# Substitutions in a minibinder against a Bacillus DUF2606 protein

We begin with a 78-residue minibinder that lays its first and fourth helices against a DUF2606 domain-containing protein from the Bacillus cereus group. All structures and outcomes here are model predictions, plausible but untested by experiment.

The target: MSSCIANNEENASKVGNPITFYVQNKEKQPIKDFEIMLIKDESPGPSKEIVISIGKTNQEGKFIWETPRKGKYIILLPNNEKKAIVINDRNIAELITINVN

The starting design: SSRRIAYYRIRQIIIILYQGPFSEKVSEIANELEEALKEGRSIREIIRILRDLLRYVSDESARSSIRNIIRMLEELAQ

The two are predicted to dock like this:
Amino acid sequence: MSSCIANNEENASKVGNPITFYVQNKEKQPIKDFEIMLIKDESPGPSKEIVISIGKTNQEGKFIWETPRKGKYIILLPNNEKKAIVINDRNIAELITINVN
Amino acid sequence: SSRRIAYYRIRQIIIILYQGPFSEKVSEIANELEEALKEGRSIREIIRILRDLLRYVSDESARSSIRNIIRMLEELAQ
Repeated sequence: MSSCIANNEENASKVGNPITFYVQNKEKQPIKDFEIMLIKDESPGPSKEIVISIGKTNQEGKFIWETPRKGKYIILLPNNEKKAIVINDRNIAELITINVN
Repeated sequence: SSRRIAYYRIRQIIIILYQGPFSEKVSEIANELEEALKEGRSIREIIRILRDLLRYVSDESARSSIRNIIRMLEELAQ
């Protein structure tokens, strides 16, 4: 029975597994200092978009989102492309590669 | 908001241009663009710098991103 646990673990149960982002150009070179910006898709109603900066890539073009909140997100890209991601209990050490230009 | 997203995309283009195989002239204009943002120059001046940048960027993906940013800024400037 998880009713008491569900109430007390609300914050923990809302956190998914870590996600690694890797940003590269057409030449497969890592892009450092690239700010990863997400739009959180809150609910089906007419809700205001929530724009979240989660961090910047390091010198290897990587950023690790250690404790991502569960939900649906769209990654903002420079070229109007929108890449959707879903964070839930089934994600396992996910690597998301972002190709710029 | 449209303004926040447009300026985010400008900062991302600057980062991409500094780190790609682009000419020294492109790097110079990207630096000018970065300084314009820091100084809070007008949207119209930022558009002019972006248009100047298009004269020297030949990569179609980069050009498409720059044109998209210009369009967003033009809508904001009315």

Helix 1 crosses the target's strand residues D33 to M37 and its loop at L76 to N80. Helix 4 meets target N79, N80 and N101, while binder D59 forms a salt bridge with target K26. We compare each candidate with the incumbent, the best design so far.

1. Y8L replaces a helix 1 tyrosine that lies against target E35, M37 and L76 and hydrogen-bonds to the backbones of E35 and L76. The substitution is expected to help, and we keep it. Leucine meets target M37, V51 and L76, while binder Q12 gains contact with M37 and a hydrogen bond to L76's backbone. The smaller side chain probably suits this hydrophobic patch while making room for Q12.

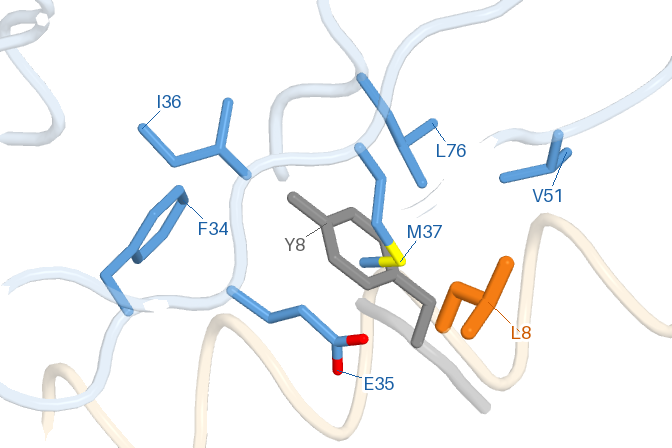
Y8L near target M37, V51 and L76, with the old side chain gray, the new one orange and target residues blue. Throughout, dashed lines are the polar contacts of just the one model drawn; the discussion ignores those that don't recur across predictions.

2. I5V shortens an isoleucine resting on target L76. Predicted affinity is lower, so the incumbent stays. Valine only grazes target V51 and L76, and binder L8 and Q12 also lose packing against L76, suggesting that valine is too short to fill this patch.

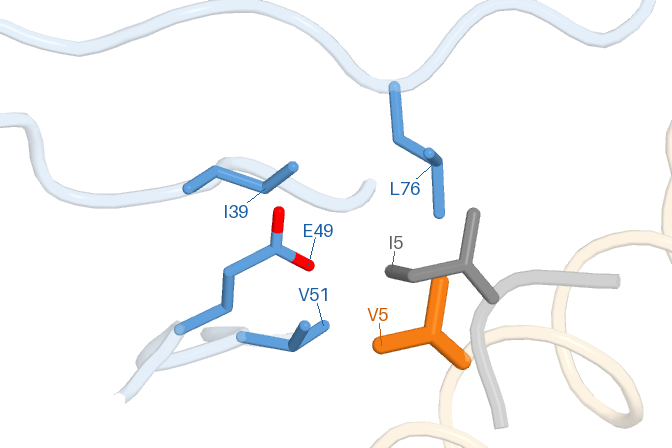
I5V beside target I39, V51 and L76.

3. S61N, S64E, N68S and M72D arrive together in helix 4. Binder S61 touches target N101, N68 brushes target N80, and the other two make no lasting contact. The combination is predicted to be advantageous and becomes the incumbent. N61 still meets N101, S68 and D72 skim N80, and binder R9 gains a hydrogen bond to the backbone of target P78. That bond may contribute, but we cannot credit any single substitution.

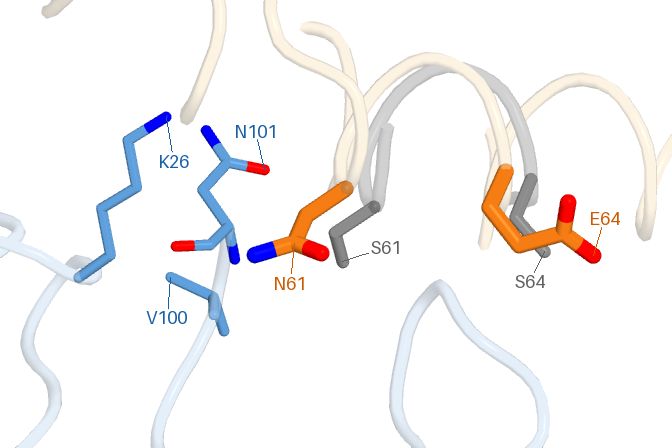
S61N and S64E with target K26, V100 and N101.

4. Q12R changes a glutamine nestled among target F34, M37, L76, L77 and P78, hydrogen-bonded to L76's backbone. This is expected to reduce affinity sharply. The candidate cannot be placed reliably on the target; arginine is probably too long, and its charge too costly to bury here.

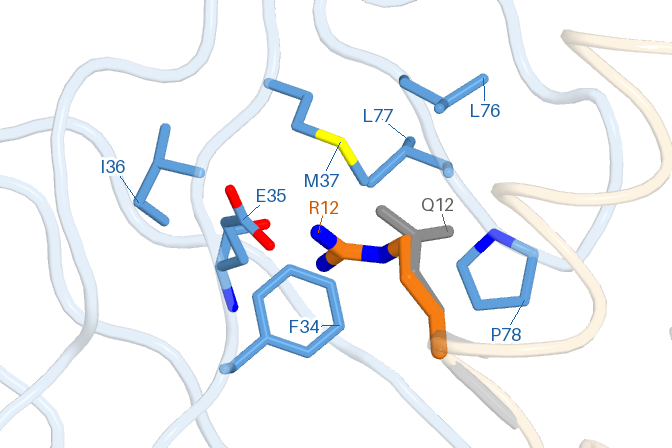
Q12R, overlaid on the incumbent's pose, among target F34, M37, L76 and P78.

5. A62N lengthens a helix 4 alanine that just reaches target N101. Predicted affinity is higher, and we carry the substitution forward. The asparagine sits against N101 and hydrogen-bonds to it, a polar pairing that likely explains the gain.

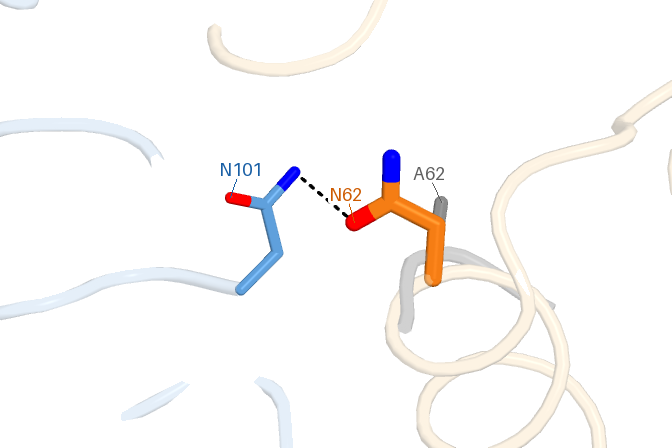
A62N beside target N101.

6. Next come L8I, I15P, I16R and D59F. Binder L8 touches target M37 and L76, I15 skims target I31 to F34, I16 rests on target F34 and V100, and D59 pairs with target K26. The set is predicted to be severely damaging, and no dependable binding arrangement emerges. Proline may distort helix 1, arginine brings charge to a hydrophobic patch, and phenylalanine cannot form the salt bridge, but their shares are unknown.

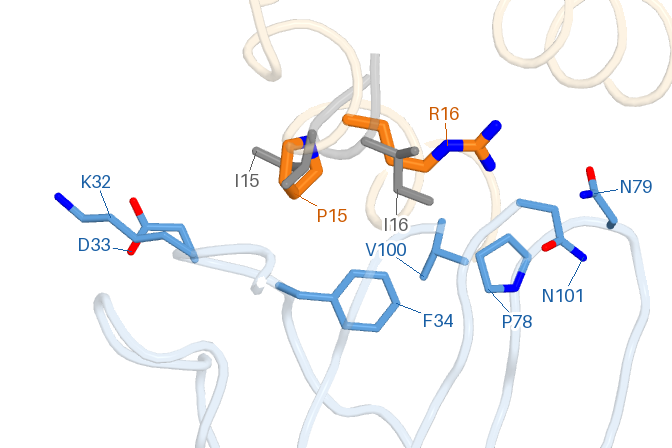
I16R and I15P near target D33, F34, P78 and V100.

7. Q19R replaces the glutamine at the end of helix 1, which contacts target I31 and K32 and hydrogen-bonds to K32's backbone. We expect it to hurt considerably. Arginine keeps only the I31 contact, so the lost hydrogen bond is a likely cause.

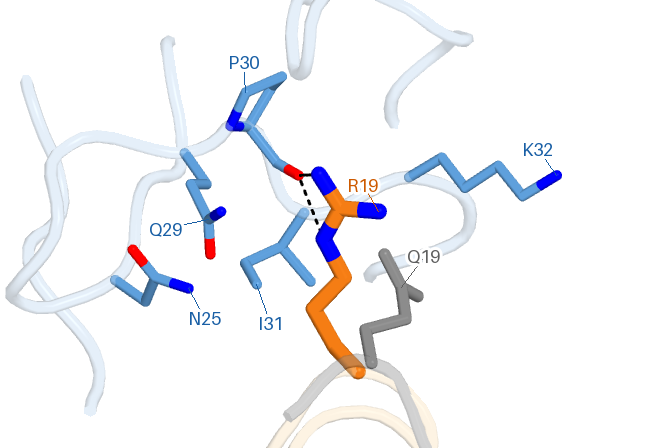
Q19R with target P30, I31 and K32.

8. I5M revisits an isoleucine that now leans on target I39. It is predicted to be tolerated, with no clear gain, and the incumbent remains. Methionine reaches target I39 and V51; unlike valine, it seems large enough to stand in for isoleucine.

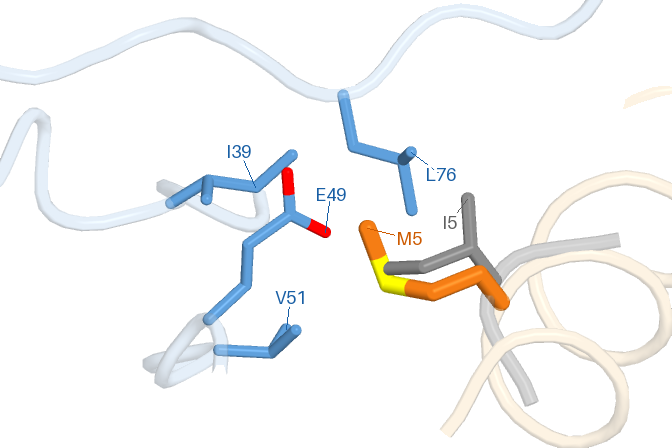
I5M near target I39, V51 and L76.

9. R4T, I13Y, I15Q and I16V all lie in helix 1. The first three original residues lightly touch target V51, P78 and I31 to F34, respectively, while I16 sits on target F34 and V100. Predicted affinity is much lower. T4 loses contact, Y13 meets P78, Q15 meets D33, and V16 keeps its partners. Binder I5, L8 and Q12 each lose some packing, so the helix may sit less snugly, though no one substitution can be blamed.

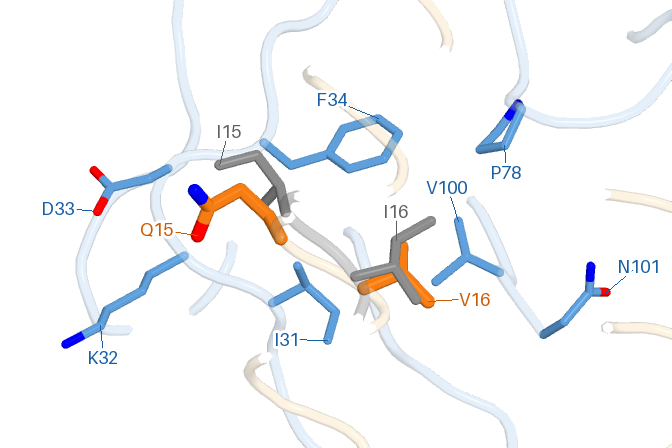
I16V and I15Q with target D33, F34 and V100.

10. D72N neutralizes a helix 4 aspartate in glancing contact with target N80. Expected affinity is essentially unchanged, and we retain D72. Asparagine touches N80 just as lightly, suggesting that the charge matters little.

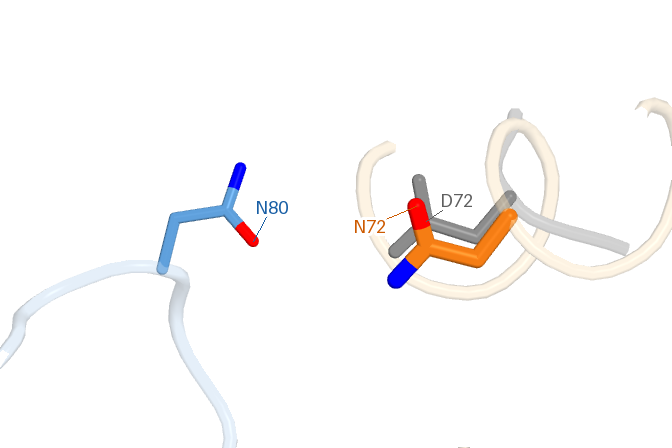
D72N beside target N80.

11. R9K exchanges a helix 1 arginine that lies along target L76 and P78 and hydrogen-bonds to N80 and the P78 backbone. The swap is expected to reduce affinity greatly. Lysine contacts target L76 to P78 but makes neither bond. The loop apparently needs arginine's branched hydrogen-bonding group, beyond its positive charge.

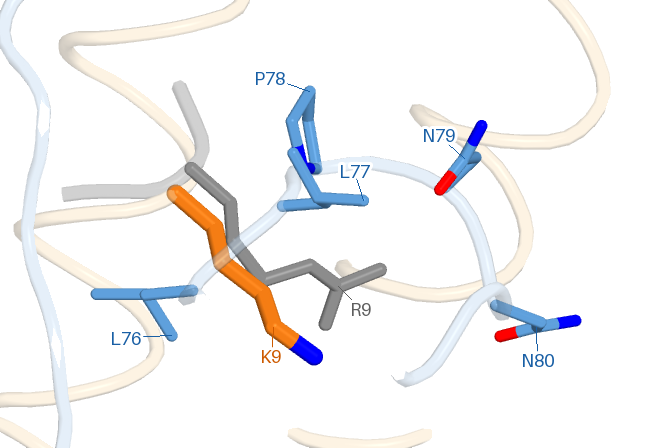
R9K against target L76 to N80.

12. R4E reverses the charge of an arginine early in helix 1 that only brushes target V51. Predicted affinity falls steeply. Glutamate finds no stable partner, but so small a contact change hardly explains the result. Repulsion from nearby target E49 is one possibility.

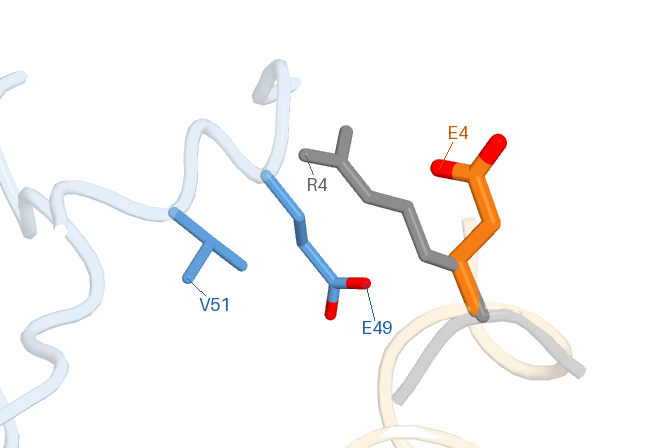
R4E near target E49 and V51.

13. Now take I15Y, S65Y, S68N and D72I. Binder I15 skims target I31 to F34, S65 sits against target P78 and N79, S68 hydrogen-bonds to target N80, and D72 grazes it. Together they are expected to hurt badly, and the binder's placement becomes uncertain. Crowding by the tyrosines, perhaps where the small serine meets the loop, could be responsible.

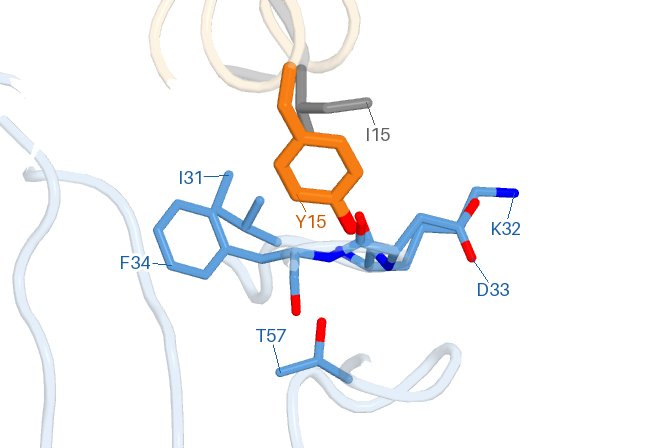
I15Y, overlaid on the incumbent's pose, near target I31 to F34 and T57.

14. This candidate combines S1R, L8Y, R9H and N61L. Binder S1 makes a backbone hydrogen bond to target E49, L8 contacts target M37 and L76, R9 bonds to target P78 and N80, and N61 touches target N101. The prediction is for far lower affinity. R1 approaches the like-charged target K82, H9 only skims the loop, and L61 stays on N101. Y8 bonds to target E35's backbone, and binder Q12 shifts from L76 back to E35. Losing R9's bonds and undoing Y8L probably both matter, given the earlier single substitutions.

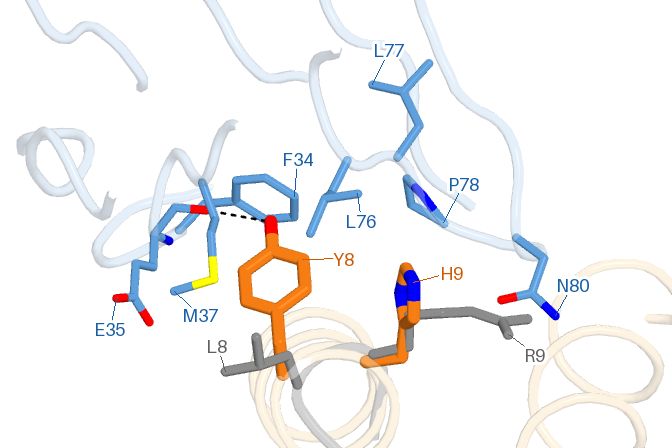
L8Y and R9H with target E35, M37, L76 and N80.

15. I15T puts a polar residue in helix 1 where isoleucine lightly touches target I31 to F34. The change is predicted to be neutral, leaving the incumbent in place. Threonine still brushes K32 to F34, so this edge position seems not to need a large hydrophobic group.

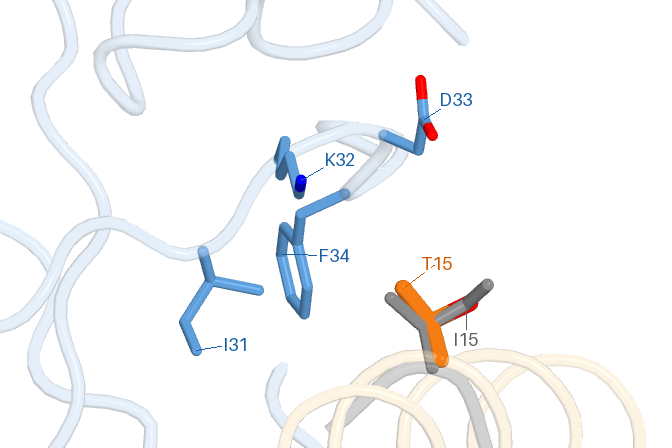
I15T beside target I31 to F34.

16. Consider I5A, R9Q, S65E and D72Q. Binder I5 rests on target I39, R9 bonds to target P78 and N80, S65 adjoins target P78 and N79, and D72 just reaches N80. This set is predicted to be highly damaging, with no trustworthy placement. Shrinking I5 and replacing R9 are plausible causes, though their effects cannot be separated from the rest.

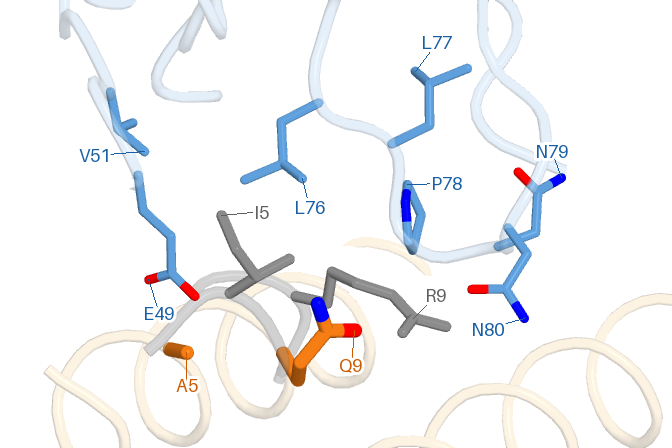
R9Q and I5A, overlaid on the incumbent's pose, near target V51 and L76 to N80.

The best design is therefore candidate 5, carrying Y8L, S61N, A62N, S64E, N68S and M72D. Its predicted affinity is far higher than the starting design's, and its interface is modelled with confidence.

Its sequence: SSRRIAYLRIRQIIIILYQGPFSEKVSEIANELEEALKEGRSIREIIRILRDLLRYVSDENNRESIRSIIRDLEELAQ

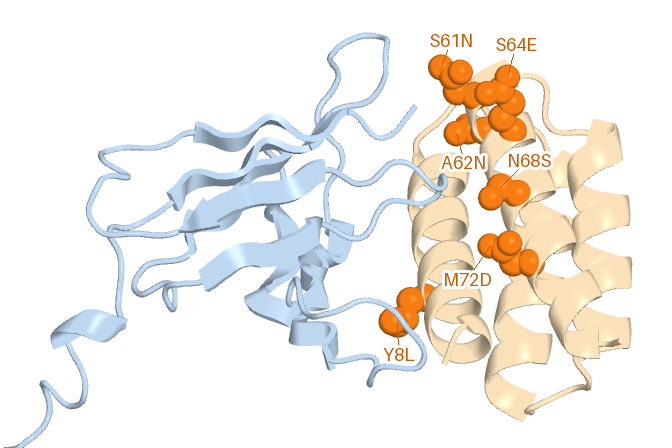
The final complex, with the target pale blue, the binder pale orange and side chains that differ from the start as orange spheres.

So what does this target want? The predictions favor a helix with hydrophobic side chains fitted to the target's surface: isoleucine or methionine at binder position 5 for I39, leucine at 8 for M37 and L76, and probably isoleucine at 16 for F34 and V100, although that position is never changed alone. Alongside them, binder R9, Q12 and Q19 hydrogen-bond to the target's backbone. On helix 4, they favor asparagine at 62 for target N101, and the best design has small serines at 65 and 68 against the target's P78 to N80 loop, with binder D59 nearby paired to target K26.

Positions 15 and 72 tolerate the modest polar substitutions tried there singly. The predictions argue against valine at 5, tyrosine at 8, glutamate at 4, arginine at 12 or 19, and even lysine in place of R9.